# Mutating a nanobody against UPF0122 protein CVV04_02905

The target is UPF0122 protein CVV04_02905 from Firmicutes bacterium HGW-Firmicutes-9.

Target sequence: MDRLVELGQLMDWYGAFLTERQRSLVRQYAYEDCSLGEIAEREGISRQAVRDAILTAETELKNMESKLNLIETNEKLRVLIEQLDNTQLNEAQKDLLRQIRELVSEEEDGV

Starting nanobody, numbered sequentially along the chain: QVQLQESGGGLVQAGGSLRLSCAASGNTARIFVMGWYRQAPGKEREFVAAINRLGNTAYADSVKGRFTISRDNAKNTVYLQMNSLKPEDTAVYYCASVPLGYWGQGTQVTVSS

Co-folded model of the target and the binder:
Amino acid sequence: MDRLVELGQLMDWYGAFLTERQRSLVRQYAYEDCSLGEIAEREGISRQAVRDAILTAETELKNMESKLNLIETNEKLRVLIEQLDNTQLNEAQKDLLRQIRELVSEEEDGV
Amino acid sequence: QVQLQESGGGLVQAGGSLRLSCAASGNTARIFVMGWYRQAPGKEREFVAAINRLGNTAYADSVKGRFTISRDNAKNTVYLQMNSLKPEDTAVYYCASVPLGYWGQGTQVTVSS
């Protein structure tokens, strides 16, 4: 369960690094909650081949995060922004915080 | 809005070198990762290399040791130095941003045997 949530997050941020084939398999598994057997039937390959392809994709996504730190950096920024927002800020400080949110947080864009 | 413009493609003999550039313009402060992808005729697009704002890099196994990605933050430009080129490196090379998904128009690289 935690693995599927993590895989979905990796897919959200790094899916562009996968082939379309890999994205399709990971989407079915992580977003659509399809079982390996269901995916295998749809794709016309063995359950083990589906599992191996998804594991390969997951390994590649994790390797990207270990090298590029996009998710970790975004989470740290989000936490710091939230902490600052919970303090007493004057109007100039509120405007700076707004500018920081606009520049660095993808979650604020809703995409 | 972000615009990405590739340059530096061309025809080169096997064993040769090329340097691709990708200039970013517009609201570039939101771009954390820029990367290169390539697509040969009849094949899926594949990852080549990426670099983050801090200079950390990632490479596809097929290009490790031959290609080097770098960036110039002052110019908002990312470079791909391609050495020891092989005919299988022939493709259209695209610059892309992550996670926002902006893509350039592509630049053709052709490596003759």

All structures and mutational effects described here come from computer prediction, not from measurement.

## F32I + V98F

In the starting nanobody, the initial baseline, F32 in CDR1 rests against target L70, and V98 in CDR3 against target F17. The variant is predicted to bind worse and is dropped. The model cannot place it with confidence, so no contacts explain the loss.

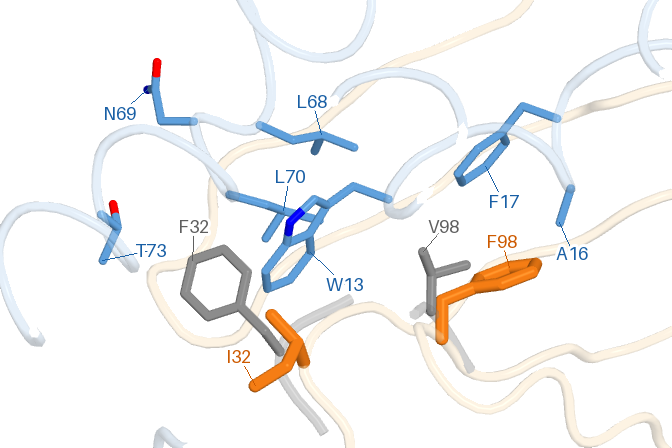
F32I + V98F near target F17 and L70, with old side chains gray, new ones orange and target residues blue. Only one of the repeated predictions is pictured each time, with dashes for its possible hydrogen bonds; the description keeps to bonds found in a majority of the models.

## F32Y + V98L

The same residues, facing target L70 and F17, now become tyrosine and leucine. This variant is predicted to bind better and becomes the baseline. Y32 keeps L70 and hydrogen-bonds to target T73, while L98 reaches target Y14, F17 and L70. The added hydroxyl and the longer hydrophobic side chain may both help.

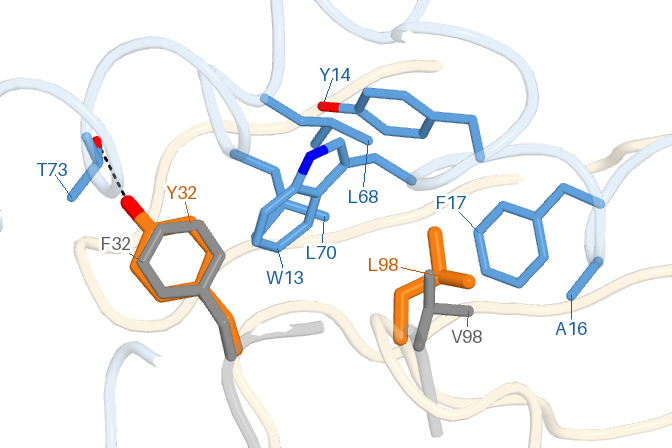
F32Y + V98L beside target Y14, F17, L70 and T73.

## A58Y

A58 in CDR2 lies against target K67 and L68. With tyrosine here, the nanobody is predicted to bind better, and the mutation is carried forward. Y58 also covers target N63 and M64, probably filling helix surface that a methyl group leaves open. Nanobody K64 is also no longer close to the like-charged target K67.

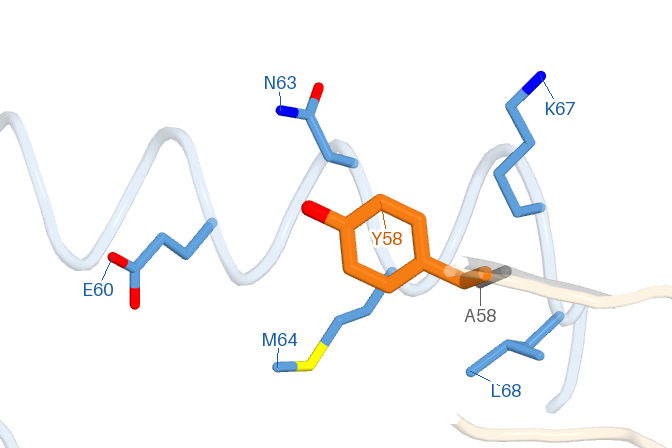
A58Y beside target N63, M64, K67 and L68.

## Y32K + Y58I

Y32 contacts target L70 and T73, while Y58 spans target N63, M64, K67 and L68. The variant is predicted to bind worse, so both tyrosines stay. K32 retains L70 but trades T73 for a hydrogen bond to the backbone of target L103. I58 touches the same residues as Y58. Losing a broad ring at either site could be responsible.

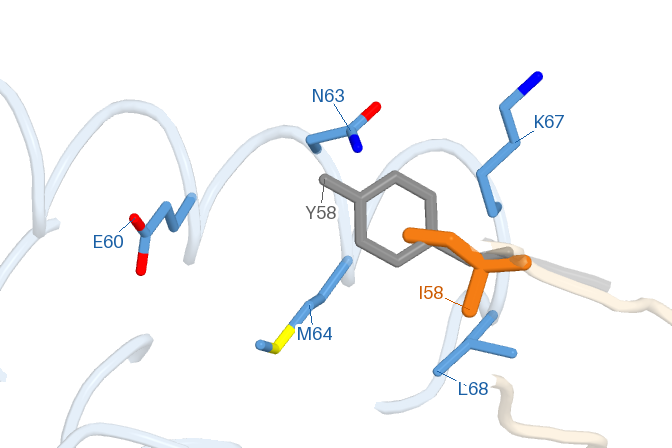
Y58I near target N63, M64, K67 and L68.

## T28V

T28 in CDR1 has no lasting contact with the target. Predicted binding is about the same with valine, and the baseline stands. V28 makes no stable contact either, so swapping a hydroxyl for a methyl probably matters little here.

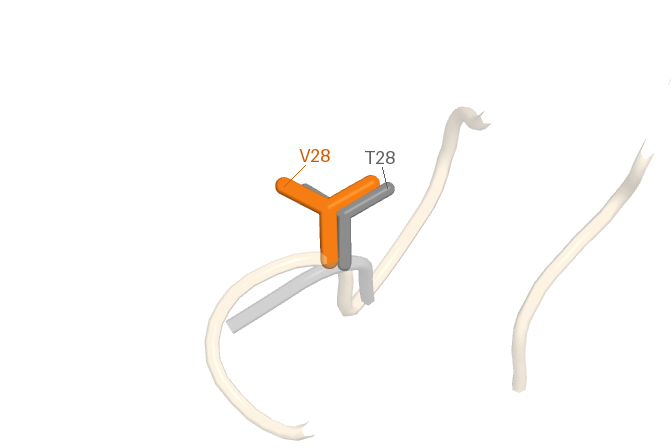
T28V, with no target residue close enough to show.

## Y58N + L98I

Y58 covers the target helix around M64, and L98 meets target Y14, F17 and L70. This pair is predicted to bind far worse and is discarded. N58 hydrogen-bonds to N63 but loses M64, and I98 keeps only F17. Reduced hydrophobic packing at both sites is the likely cause: isoleucine matches leucine in size but branches nearer the backbone.

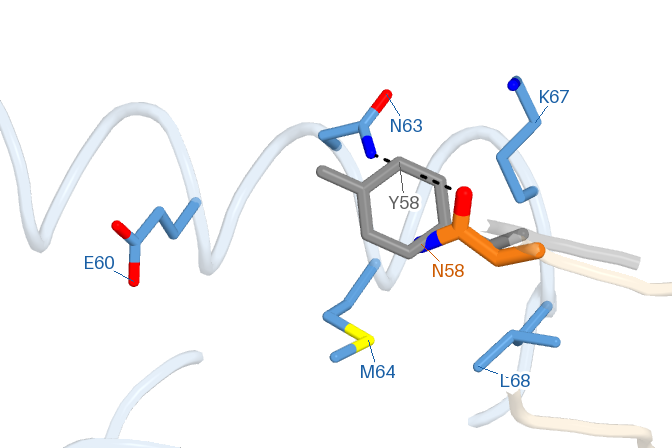
Y58N beside target N63, M64, K67 and L68.

## N27Y + I51L

N27 in CDR1 makes no consistent contact, and I51 in CDR2 only grazes target L68. The variant is predicted to bind worse and is set aside. Y27 gains packing against target L103, while L51 still just brushes L68. These contacts do not explain the decline.

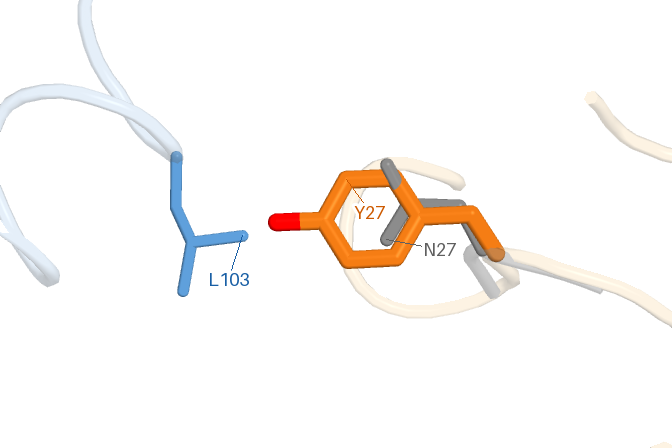
N27Y near target L103.

## V33D + N56G

V33 in CDR1 sits against target F17 and L68, while N56 in CDR2 skims target K67, L68 and N69. Predicted to bind far worse, the variant is not kept. The nanobody shifts, D33 lies against target L70, and Y32 loses that contact. Burying a carboxylate among hydrophobic residues is probably costly, though the flexibility of glycine may contribute.

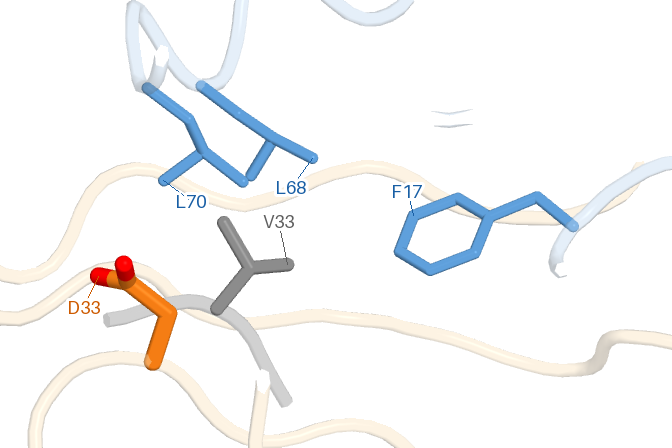
V33D among target F17, L68 and L70.

## V33R + N52S

V33 contacts target F17 and L68, and N52 in CDR2 hydrogen-bonds to the L68 backbone. This combination is predicted to bind far worse, leaving the baseline in place. No reliable binding pose emerges. Arginine may be too large and too charged for the site, and serine may be too short to preserve the hydrogen bond.

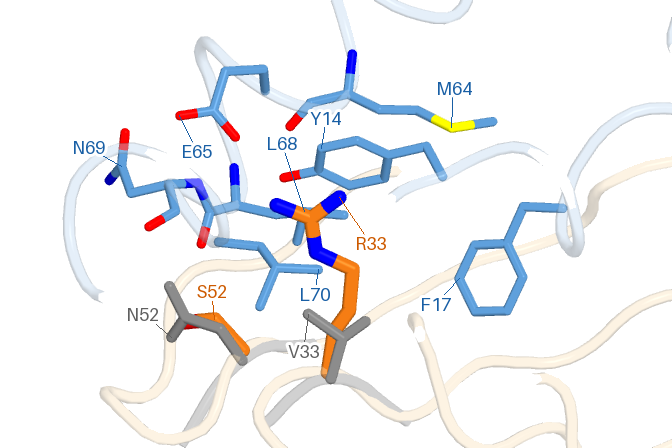
V33R + N52S, laid onto the baseline pose, near target F17, L68 and L70.

## R30P + G35L

In CDR1, R30 leans on target L103 and hydrogen-bonds to the backbone of target S105, while G35 lightly touches target F17. The variant is predicted to bind worse and is dropped. P30 loses the bond and most of the packing. L35 presses on F17, but nanobody Y37 and A96 lose it, which suggests crowding.

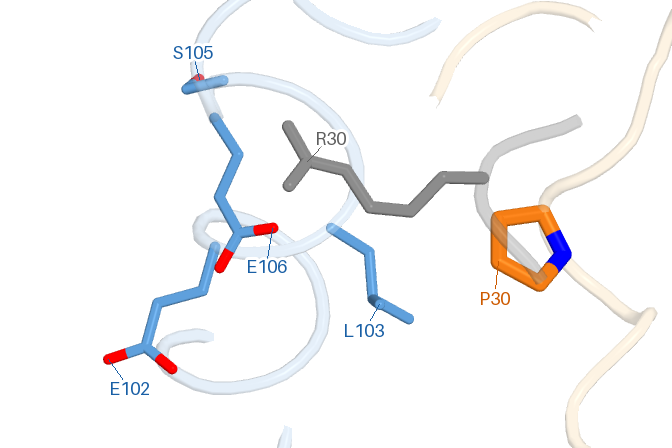
R30P near target E102, L103 and S105.

## L98F + G101N

L98 nestles against target Y14, F17 and L70, and G101 in CDR3 grazes target A16. With both replaced, the nanobody is predicted to bind worse, so the baseline holds. F98 exchanges Y14 for A16, and N101 only brushes target G110. The ring may fit less well than leucine, although neither mutation is tested alone.

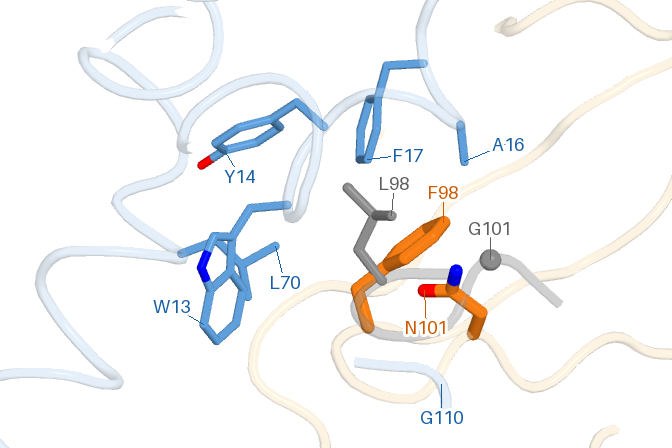
L98F + G101N near target Y14, A16, F17, L70 and G110.

## L54T

L54 in CDR2 forms no steady contact with the target. Threonine leaves predicted binding essentially unchanged, and the baseline remains. T54 is equally uninvolved, which likely explains the tolerance.

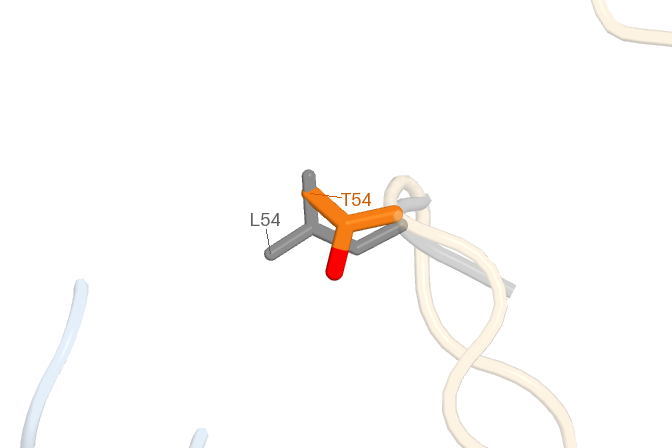
L54T, with no target residue within drawing range.

## N56D

N56 sits at the fringe of target K67, L68 and N69. The variant is predicted to bind about as well as the baseline and is not adopted. D56 makes the same glancing contacts, apparently too loose for its negative charge to profit from K67.

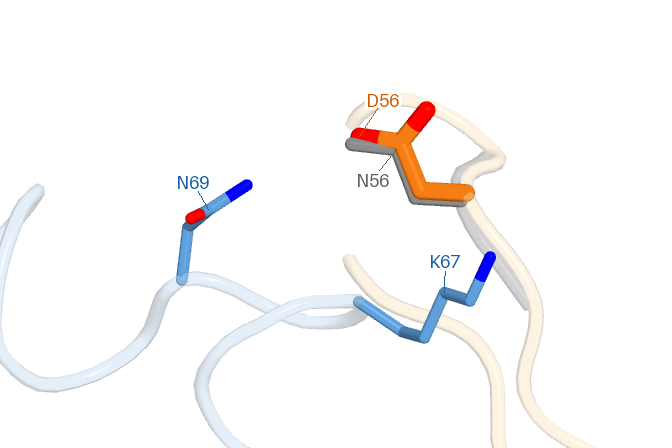
N56D near target K67 and N69.

## R30G + Y58I

R30 engages target L103 and S105, and Y58 lies along the target helix bearing M64. This variant is predicted to bind worse and is left behind. G30 loses the hydrogen bond and scarcely reaches L103, while I58 keeps the tyrosine's partners. Both mutated positions have featured in earlier losses, so either could be responsible.

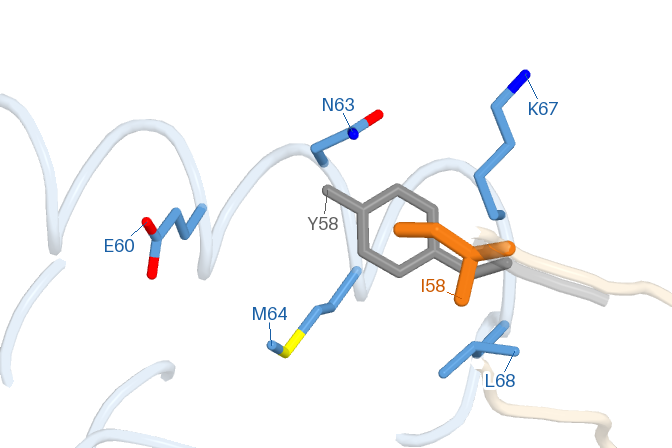
Y58I alongside target N63, M64, K67 and L68.

## Y32W + Y58M

Y32 packs against target L70 and hydrogen-bonds to target T73, while Y58 covers target N63, M64, K67 and L68. Predicted binding hardly changes, and the tyrosines are retained. W32 keeps the packing without the bond, and M58 gives up N63. Large, mostly nonpolar side chains seem to suffice, unless opposing effects cancel.

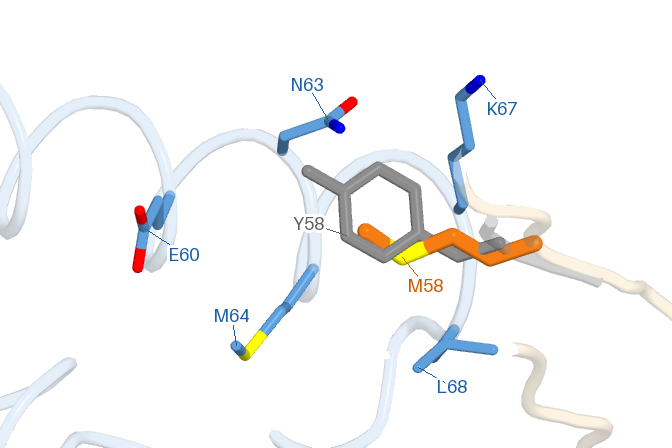
Y58M near target N63, M64, K67 and L68.

## V33A + L54T

V33 rests on target F17 and L68, while L54 has no regular partner. The variant is predicted to bind better and becomes the baseline. A33 contacts target L70, and neighboring Y32 gains target W13 and a hydrogen bond to target N74. T54 still makes no steady contact and was neutral alone, so V33A probably drives the gain, perhaps by letting CDR1 settle closer.

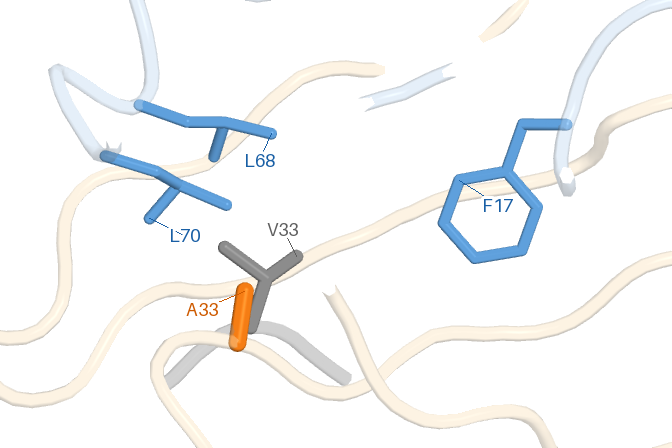
V33A beside target F17, L68 and L70.

## The final design

The best design carries F32Y + V33A + L54T + A58Y + V98L. It is predicted to bind far better than the starting nanobody, with a confidently modelled interface.

Final sequence: QVQLQESGGGLVQAGGSLRLSCAASGNTARIYAMGWYRQAPGKEREFVAAINRTGNTYYADSVKGRFTISRDNAKNTVYLQMNSLKPEDTAVYYCASLPLGYWGQGTQVTVSS

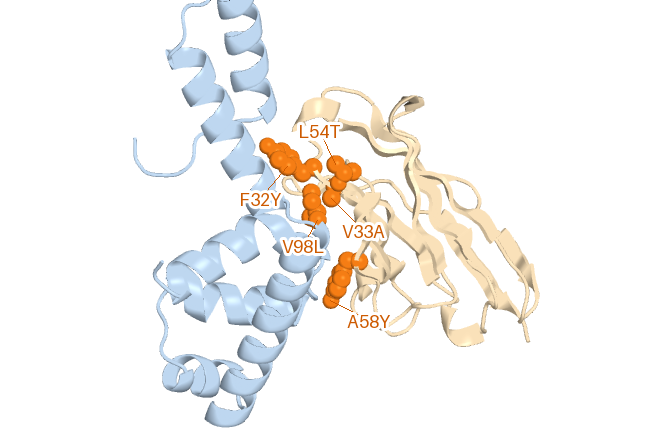
The final complex, with the target pale blue, the nanobody pale orange and the mutated side chains as orange spheres.

## What this target wants from a binder

The predictions favor close packing on the hydrophobic surface formed by target W13, Y14, F17, M64, L68 and L70. On the nanobody, they favor leucine at 98, an aromatic residue such as tyrosine at 32, a small nonpolar residue at 33, and tyrosine, or possibly methionine, at 58.

Nanobody Y37, F47 and A96 also surround target F17, and P99 meets target W13. Nanobody R30 and N52 hydrogen-bond to the target backbone and appear worth keeping. Positions 28, 54 and 56 tolerate the single mutations tried.

The predictions disfavor variants with a charge at 33, isoleucine or phenylalanine at 98, asparagine or isoleucine at 58, isoleucine or lysine at 32, proline or glycine at 30, or leucine at 35. Each of these comes paired with another mutation, so its individual cost remains uncertain.